Client: The target is an auto-transporter adhesin head GIN domain-containing protein from an unclassified Hydrotalea, possibly just one domain of it.

Target sequence: MSDLFIHTKAGVDIEEAKNMQLNNFHLNVQETKPVVYILNSSAIYFNKFEFNKNTQLLLEVQGGRTKNIVLKNTSLQNSIQVLKTGFGANKNVVQLN

My starting design is a 76-residue minibinder: ETERLKVGDFSVEMKSEDDTYSLVISLDGEVIVKMDMPKKAVGKLTIRLEDKNGEPVEVIIEISEDGDDFEVEIES

Modelled complex:
Amino acid sequence: MSDLFIHTKAGVDIEEAKNMQLNNFHLNVQETKPVVYILNSSAIYFNKFEFNKNTQLLLEVQGGRTKNIVLKNTSLQNSIQVLKTGFGANKNVVQLN
Amino acid sequence: ETERLKVGDFSVEMKSEDDTYSLVISLDGEVIVKMDMPKKAVGKLTIRLEDKNGEPVEVIIEISEDGDDFEVEIES
Repeated sequence: MSDLFIHTKAGVDIEEAKNMQLNNFHLNVQETKPVVYILNSSAIYFNKFEFNKNTQLLLEVQGGRTKNIVLKNTSLQNSIQVLKTGFGANKNVVQLN
Repeated sequence: ETERLKVGDFSVEMKSEDDTYSLVISLDGEVIVKMDMPKKAVGKLTIRLEDKNGEPVEVIIEISEDGDDFEVEIES
């Protein structure tokens, strides 16, 4: 039986991923809350992440297996809210700049 | 090695180098998604885009754990 995870539609879903380093990551997506959704993933790195300046929530992170989510070299002030966590994911699994 | 796909108004360019995958997705010549990623990555990304008519388009990227395979699928 699969876990049930509830979230709003995202611009990007990252699910069950590991060792994913997204360099020079540019997104022009319509969804702004969240732009990126991460589920049960580990060692996910964003470097030089460029996203739309109308972003309301940049990252939504869920799942108890999620760990080691890192953003670097990214202008976080372009988002109203940077991070939302839930369903077993603690905010301390995410490191920002 | 470079692979190029065109689906509707979207152009997808994927490059495979010694240790890196690179992906560029453009709509009518405008880059809307770009990333560089080490080949050690495993997992699934789903990118939700809209065509010029506002209709949803999904790009699904899967990287297998055992094969070094990098598969891209575009669904509209």

How does it sit?

Consultant: All structures here, and all judgments of stronger, weaker or unchanged binding, are computed rather than measured. Binder strand 4 pairs through backbone hydrogen bonds with target N23, H26 and N28, and strand 5 with target G11, D13 and E15. Binder V33, M35, M37, L45 and I47 lie against hydrophobic target side chains, while binder R48 and E65 form salt bridges with target D13 and K18. Edits always refer to the binder, and the parent is the best design so far.

Client: True or false: E30I/D36N/R48F and the parent bind about equally.

Consultant: False; the mutant is predicted to bind worse. On strand 5, F48 adds a backbone bond to target K9 and touches target A10, but cannot keep the salt bridge with target D13. On strand 4, N36 retains only its backbone bond to target N23, and I30 makes no lasting contact. The cost cannot be assigned to one edit.

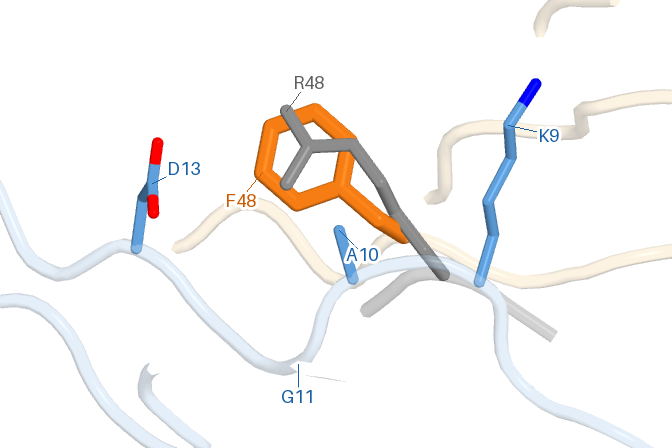
R48F beside target K9, A10, G11 and D13, with the old side chain gray, the new one orange and target residues blue. These views use one predicted model apiece and draw its polar contacts as dashes; a bond that most other predictions lack is treated as absent in the text.

Client: Were the binder to carry K34R/L45Y/I47A, how would it fare?

Consultant: Likely far worse, with no reliable placement on the target. In the parent, K34 pairs with target H26, while L45 and I47 meet target I14 and V12. Enlarging one strand 5 side chain and shrinking its neighbor may spoil that hydrophobic fit.

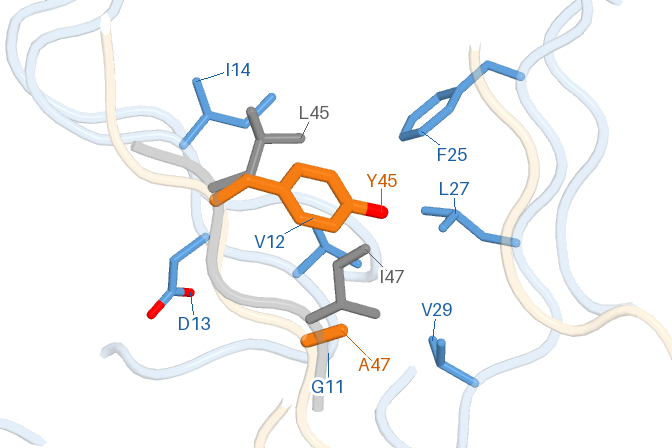
L45Y and I47A with target V12, I14 and surrounding residues.

Client: Does K34S/K44R bind more tightly than the parent?

Consultant: Yes, it is predicted to, and it becomes the parent. S34 and R44 keep the backbone bonds to target H26 and E15, and binder L45 now also reaches target V12. Neither new side chain adds a contact, so the reason for the gain is unclear.

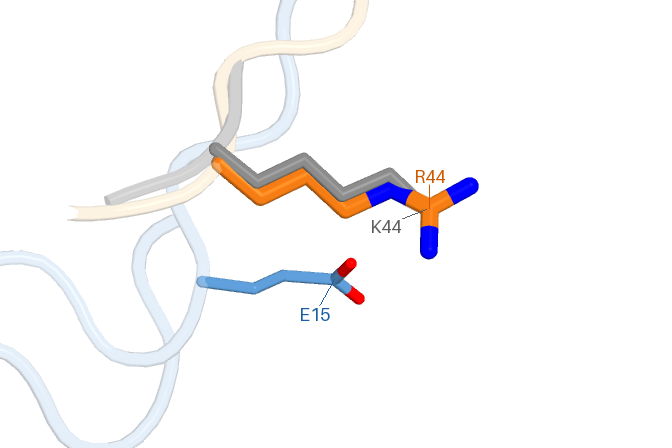
K44R beside target E15.

Client: Is the effect of I32G/L45Y/E65R positive, negative or null?

Consultant: Strongly negative in the prediction, and no dependable pose emerges. Glycine may loosen strand 4 where it pairs with target N28, and arginine puts a positive charge on a loop near target K18. Tyrosine again replaces the leucine against target V12 and I14, which makes it a suspect.

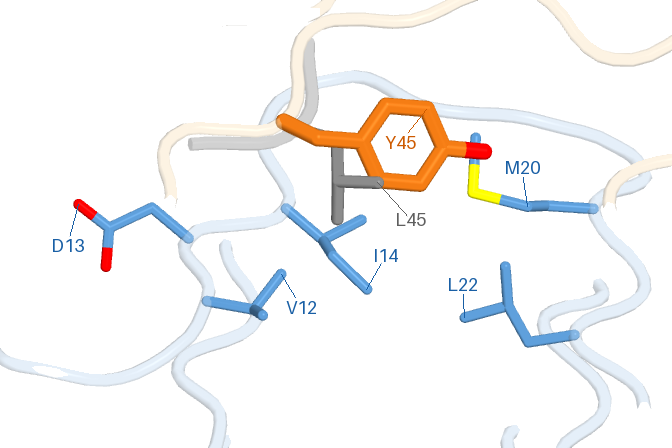
L45Y with target V12, D13, I14, M20 and L22.

Client: Tell me whether S34E/E50I improves affinity.

Consultant: No, predicted affinity drops sharply. E34 still pairs with target H26. On strand 5, I50 still touches target Q30 and removes a like charge near target E31. Binder D36 and A41 lose hydrogen bonds to target N24 and N19, but the local contacts hardly explain so large a fall.

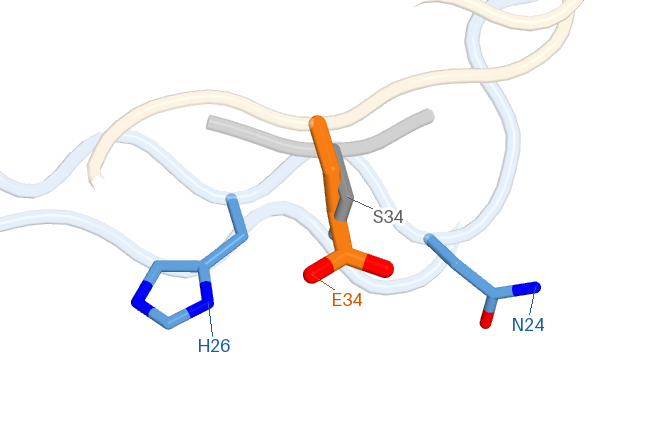
S34E beside target N24 and H26.

Client: Is binding better after M35Y/R44E/E50Y, or not?

Consultant: Not better; it is modelled as about unchanged, so the parent stays. Y35 covers target L22 as well as F25, Y50 hydrogen-bonds to target E31, and E44 keeps the backbone bond to target E15 despite the charge reversal. Binder R48 loses its salt bridge with target D13, so gains and losses may cancel.

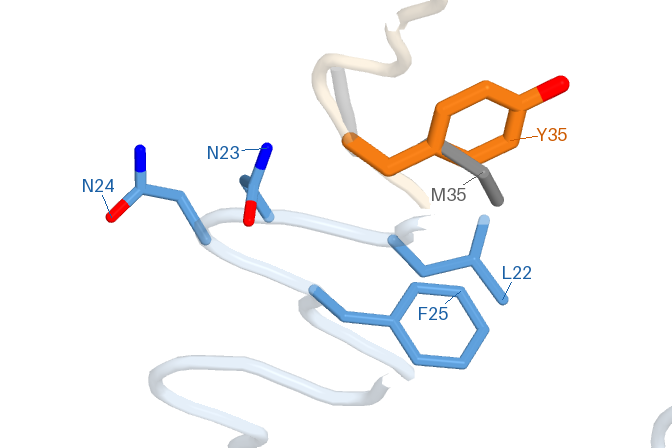
M35Y with target L22, N23, N24 and F25.

Client: True or false: K6S/P38K/I63F and the parent bind about equally.

Consultant: False; the mutant is predicted to bind better and is the new parent. Proline has no backbone NH to donate, and lysine at 38 adds a backbone bond to target Q21, plausibly extending the strand 4 pairing. F63 on strand 6 reaches target M20, which isoleucine did not. Position 6 stays out of contact. Either new interaction could account for the gain.

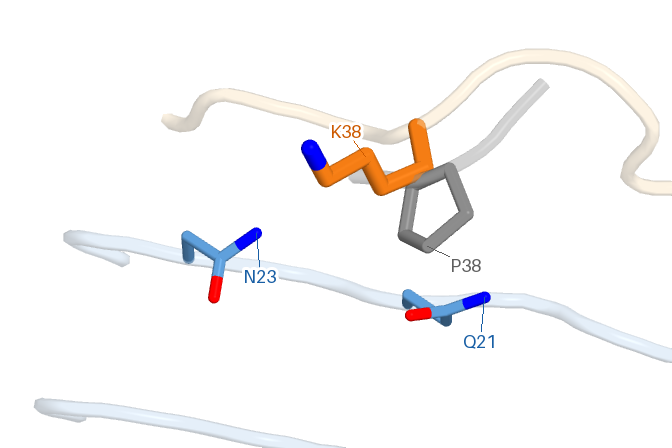
P38K beside target Q21 and N23.

Client: How would the binder fare with M37H/G43A/L49Q?

Consultant: Likely far worse than the parent. H37 gives up target L22 and touches target S2 and M20. Loop residue A43 meets target A17 and M20, and Q49 leaves target A10 for T8 and K9. The pose shifts, with strand 4 now pairing with target F5 and H7. Polar side chains at hydrophobic positions may undermine the original arrangement.

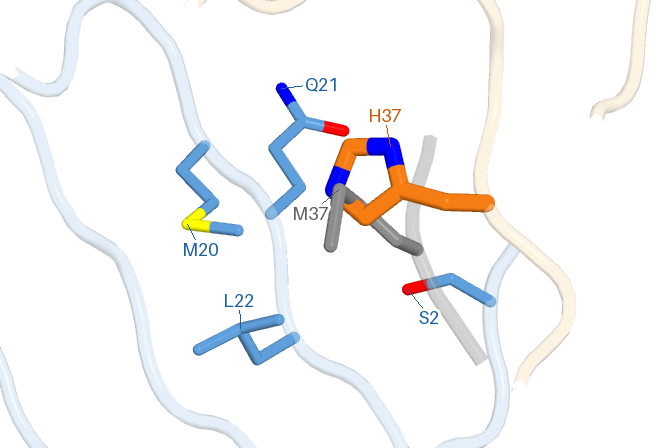
M37H with target S2, M20, Q21 and L22.

Client: Does F10Y/M35F/K38R bind the target more tightly?

Consultant: No, predicted binding is essentially unchanged, and the parent stays. F35 covers target L22 and F25 as methionine does, R38 keeps the contacts with target Q21, and position 10 on strand 2 still only grazes target T8. An aromatic ring at 35 again seems tolerated.

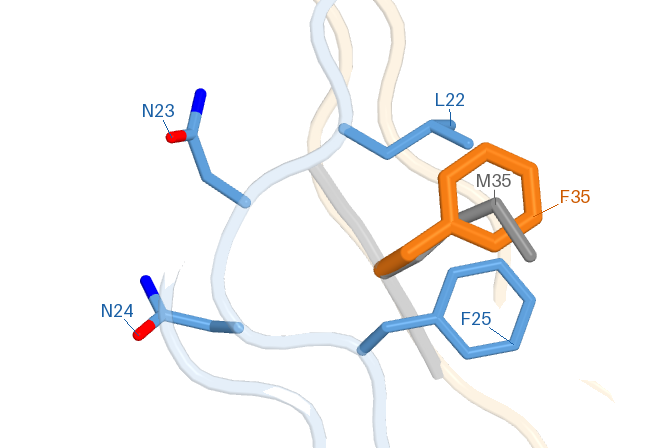
M35F with target L22, N23, N24 and F25.

Client: Is the effect of V33I/L49F/E50D positive, negative or null?

Consultant: Negative, as computed. I33 adds target F25 to its contact with target L27, and F49 moves from target A10 to V29. The shorter D50 trades backbone bonds with target T8 and K9 for one to target Q30. Disturbing this end of strand 5 may outweigh the extra hydrophobic contact.

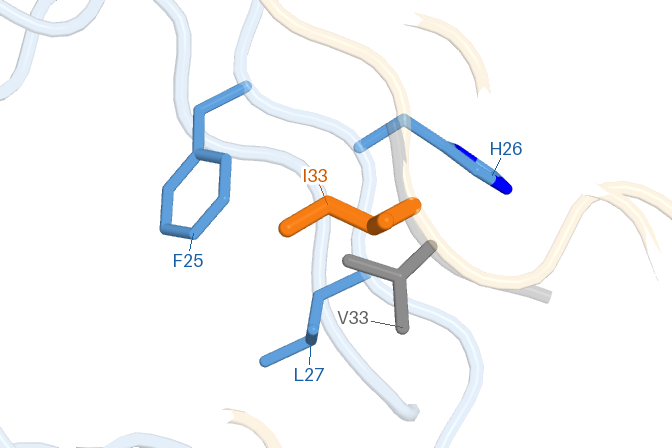
V33I with target F25, H26 and L27.

Client: Tell me whether E30R/D36N/L45H improves affinity.

Consultant: No, predicted affinity falls steeply. R30 has no lasting contact, and N36 keeps its hold on target N23. H45 leaves target I14 for A17 and M20, while binder F63 loses target M20. I infer that a polar ring is a poor substitute for leucine on this hydrophobic patch.

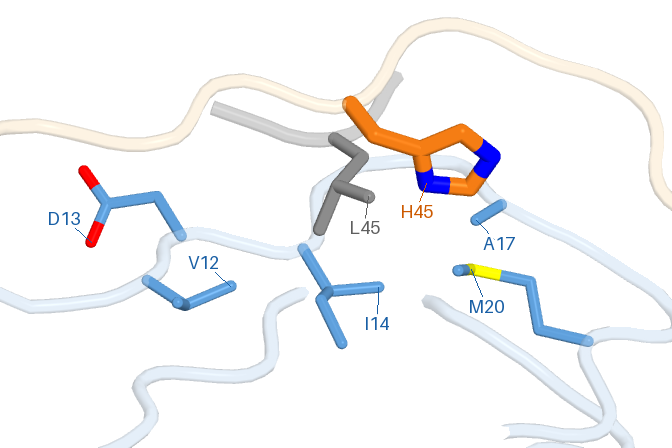
L45H with target V12, D13, I14, A17 and M20.

Client: Is binding better after V33F/M35L/I47L, or not?

Consultant: No, it is predicted to be much worse. L35 and L47 keep their partners, and F33 touches target F25 as well as L27. Nearby, binder L27, I32 and L49 lose target T8, V29 and A10. The bulky ring may push that region apart, though this is not tested separately.

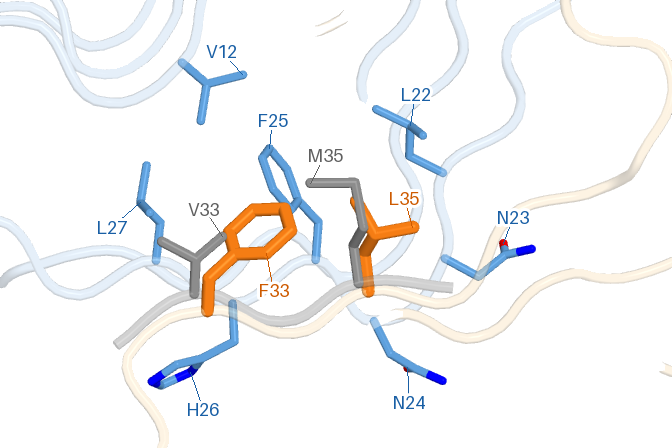
M35L and V33F with target V12, L22, F25, L27 and neighboring residues.

Client: True or false: A41G/E50M and the parent bind about equally.

Consultant: False; the mutant is expected to bind worse. Without its methyl group, loop residue 41 loses target M20, and so does binder M37. M50 touches target Q30 in place of bonding with target T8 and K9. Reduced cover over target M20 is one possible cause.

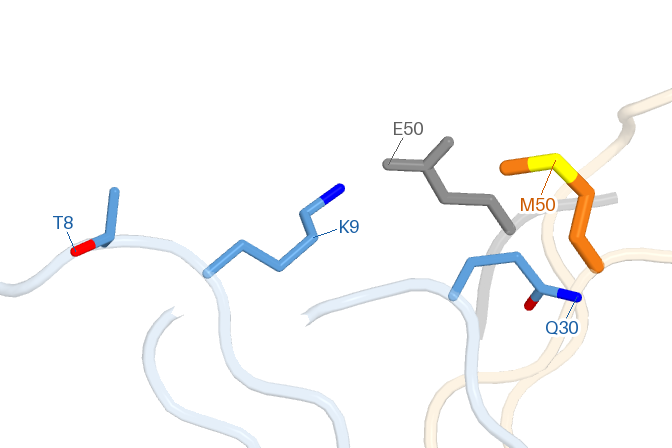
E50M with target T8, K9 and Q30.

Client: How would the binder fare with I32Q/M35V/M37I?

Consultant: Likely better, so this becomes the parent. Q32 keeps the backbone bond to target N28 but releases target V29. V35 still meets target L22 and F25, and I37 retains target L22 while leaving M20. Binder R48 gains hydrogen bonds to the backbone of target T8 and K9. Beta-branched valine and isoleucine favor strands and may steady strand 4, but no edit can be credited individually.

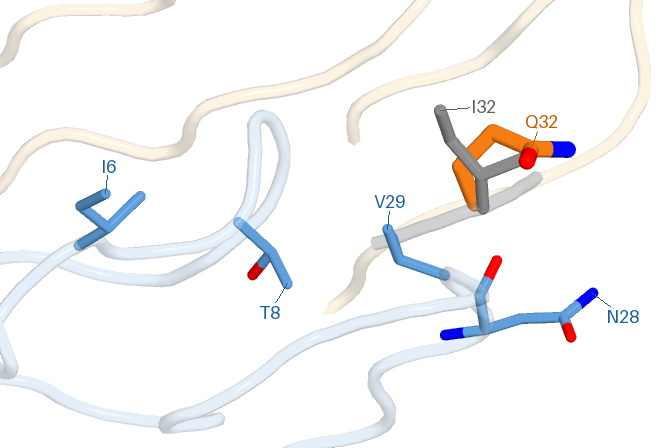
I32Q with target I6, T8, N28 and V29.

Client: Does V42Q/R48F/L49D bind more tightly than the parent?

Consultant: No, predicted binding is about the same, and the parent stays. F48 keeps the backbone bond to target G11 but loses the salt bridge with target D13. Loop residue Q42 adds contact with target K18, and D49 still touches target V29. A new salt bridge from binder R44 to target E15 may compensate. The one at 48 appears dispensable here.

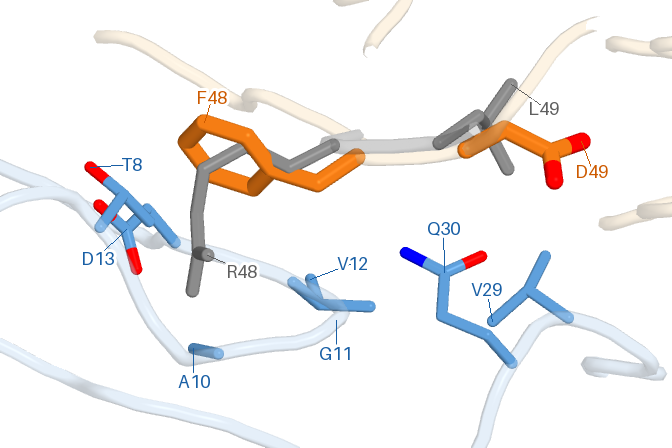
R48F and L49D with target G11, D13, V29, Q30 and nearby residues.

Client: Is the effect of A41I/V42I/R48G positive, negative or null?

Consultant: Negative, by the prediction. I41 adds target N19 to its contact with target M20, and I42 keeps the backbone bond to target K18. G48 retains only its backbone bond to target G11. Glycine's flexibility and missing side chain could weaken strand 5, though the larger loop residues may also contribute.

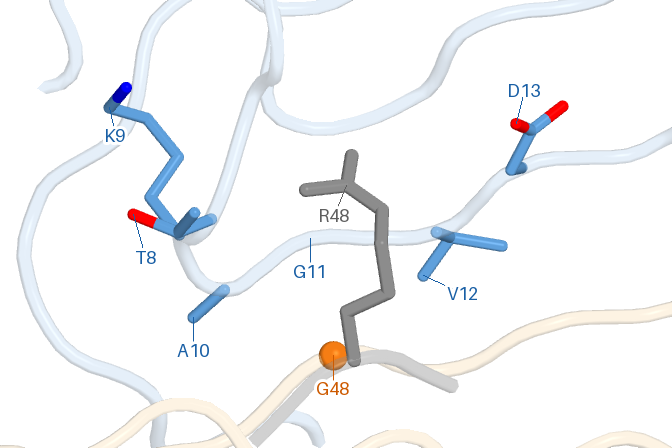
R48G with target T8 through D13.

Client: Tell me whether V31I/L45F/F63A improves affinity.

Consultant: No, computed affinity drops a long way. I31 still only brushes target N28. F45 retains target I14 and M20, but A63 no longer reaches target M20, and binder R44 loses its backbone bond to target E15. A ring at 45 may be too bulky for close strand pairing, though removing the ring at 63 could also matter.

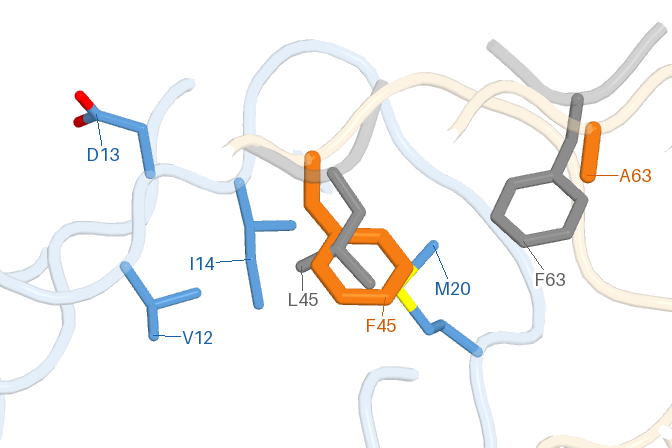
L45F and F63A with target V12, D13, I14 and M20.

Client: Is binding better after D36N/R48N, or not?

Consultant: Not better; it is predicted to be about level, and the parent stays. N36 preserves the contacts with target N23. N48 replaces the salt bridge with a hydrogen bond to target D13 and also bonds to the backbone of target A10. A neutral polar side chain seems sufficient here.

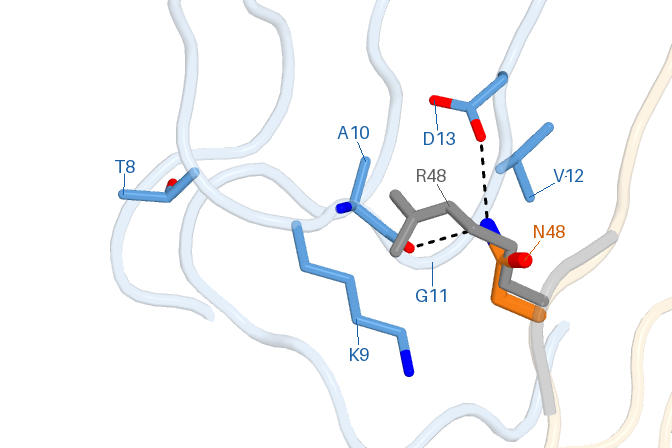
R48N with target T8 through D13.

Client: True or false: K38Y/I47L and the parent bind about equally.

Consultant: True in the prediction, so the parent stays. Y38 keeps the backbone bond and packing with target Q21, suggesting that the backbone matters more than the side chain there. L47 still meets target V12, although binder V33 loses target L27. This tolerance of I47L points toward the other edits in V33F/M35L/I47L, albeit on a different parent.

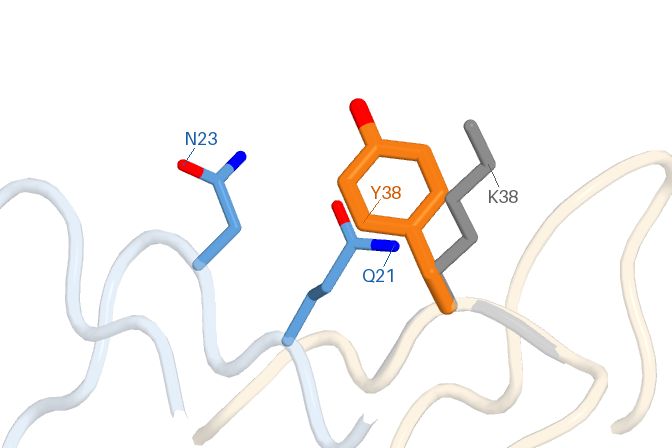
K38Y beside target Q21 and N23.

Client: Which design is best overall?

Consultant: The one that accumulates K34S/K44R, K6S/P38K/I63F and I32Q/M35V/M37I. It is predicted to bind far better than the start, with a confidently modelled interface.

Final sequence: ETERLSVGDFSVEMKSEDDTYSLVISLDGEVQVSVDIKKKAVGRLTIRLEDKNGEPVEVIIEFSEDGDDFEVEIES

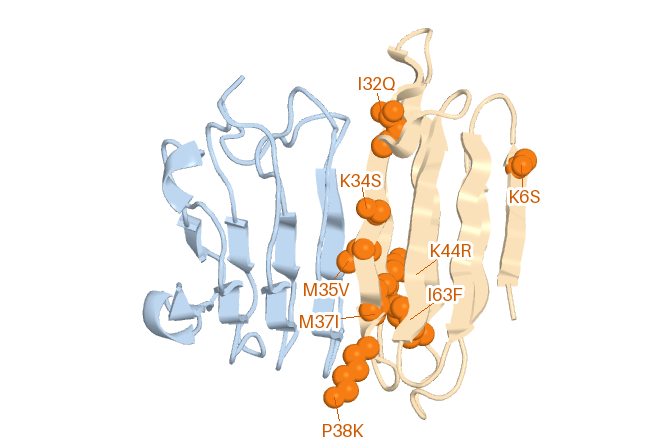
The whole final complex, with the target pale blue, the binder pale orange and side chains that differ from the start as orange spheres.

Client: What does this target want from a binder?

Consultant: The predictions favor backbone pairing along both interface strands: binder 32, 34, 36 and 38 with target N28, H26, N23 and Q21, and binder 44, 46 and 48 with target E15, D13 and G11. Position 38 accepts lysine, arginine or tyrosine, each offering the NH that proline lacks.

For packing, they favor hydrophobic side chains: V33 against target L27, V35 and I37 against target L22, L45 against target I14, isoleucine or leucine at 47 against target V12, and A41 and F63 over target M20. Position 35 also tolerates aromatics, while 48, facing target D13, suits arginine or asparagine.

They most consistently disfavor rings at 45. Enlarging 33, histidine at 37, glutamate at 34 and glycine at 32, 41 or 48 also accompany weaker predicted binding. Each comes with other edits, so these are cautions rather than isolated effects.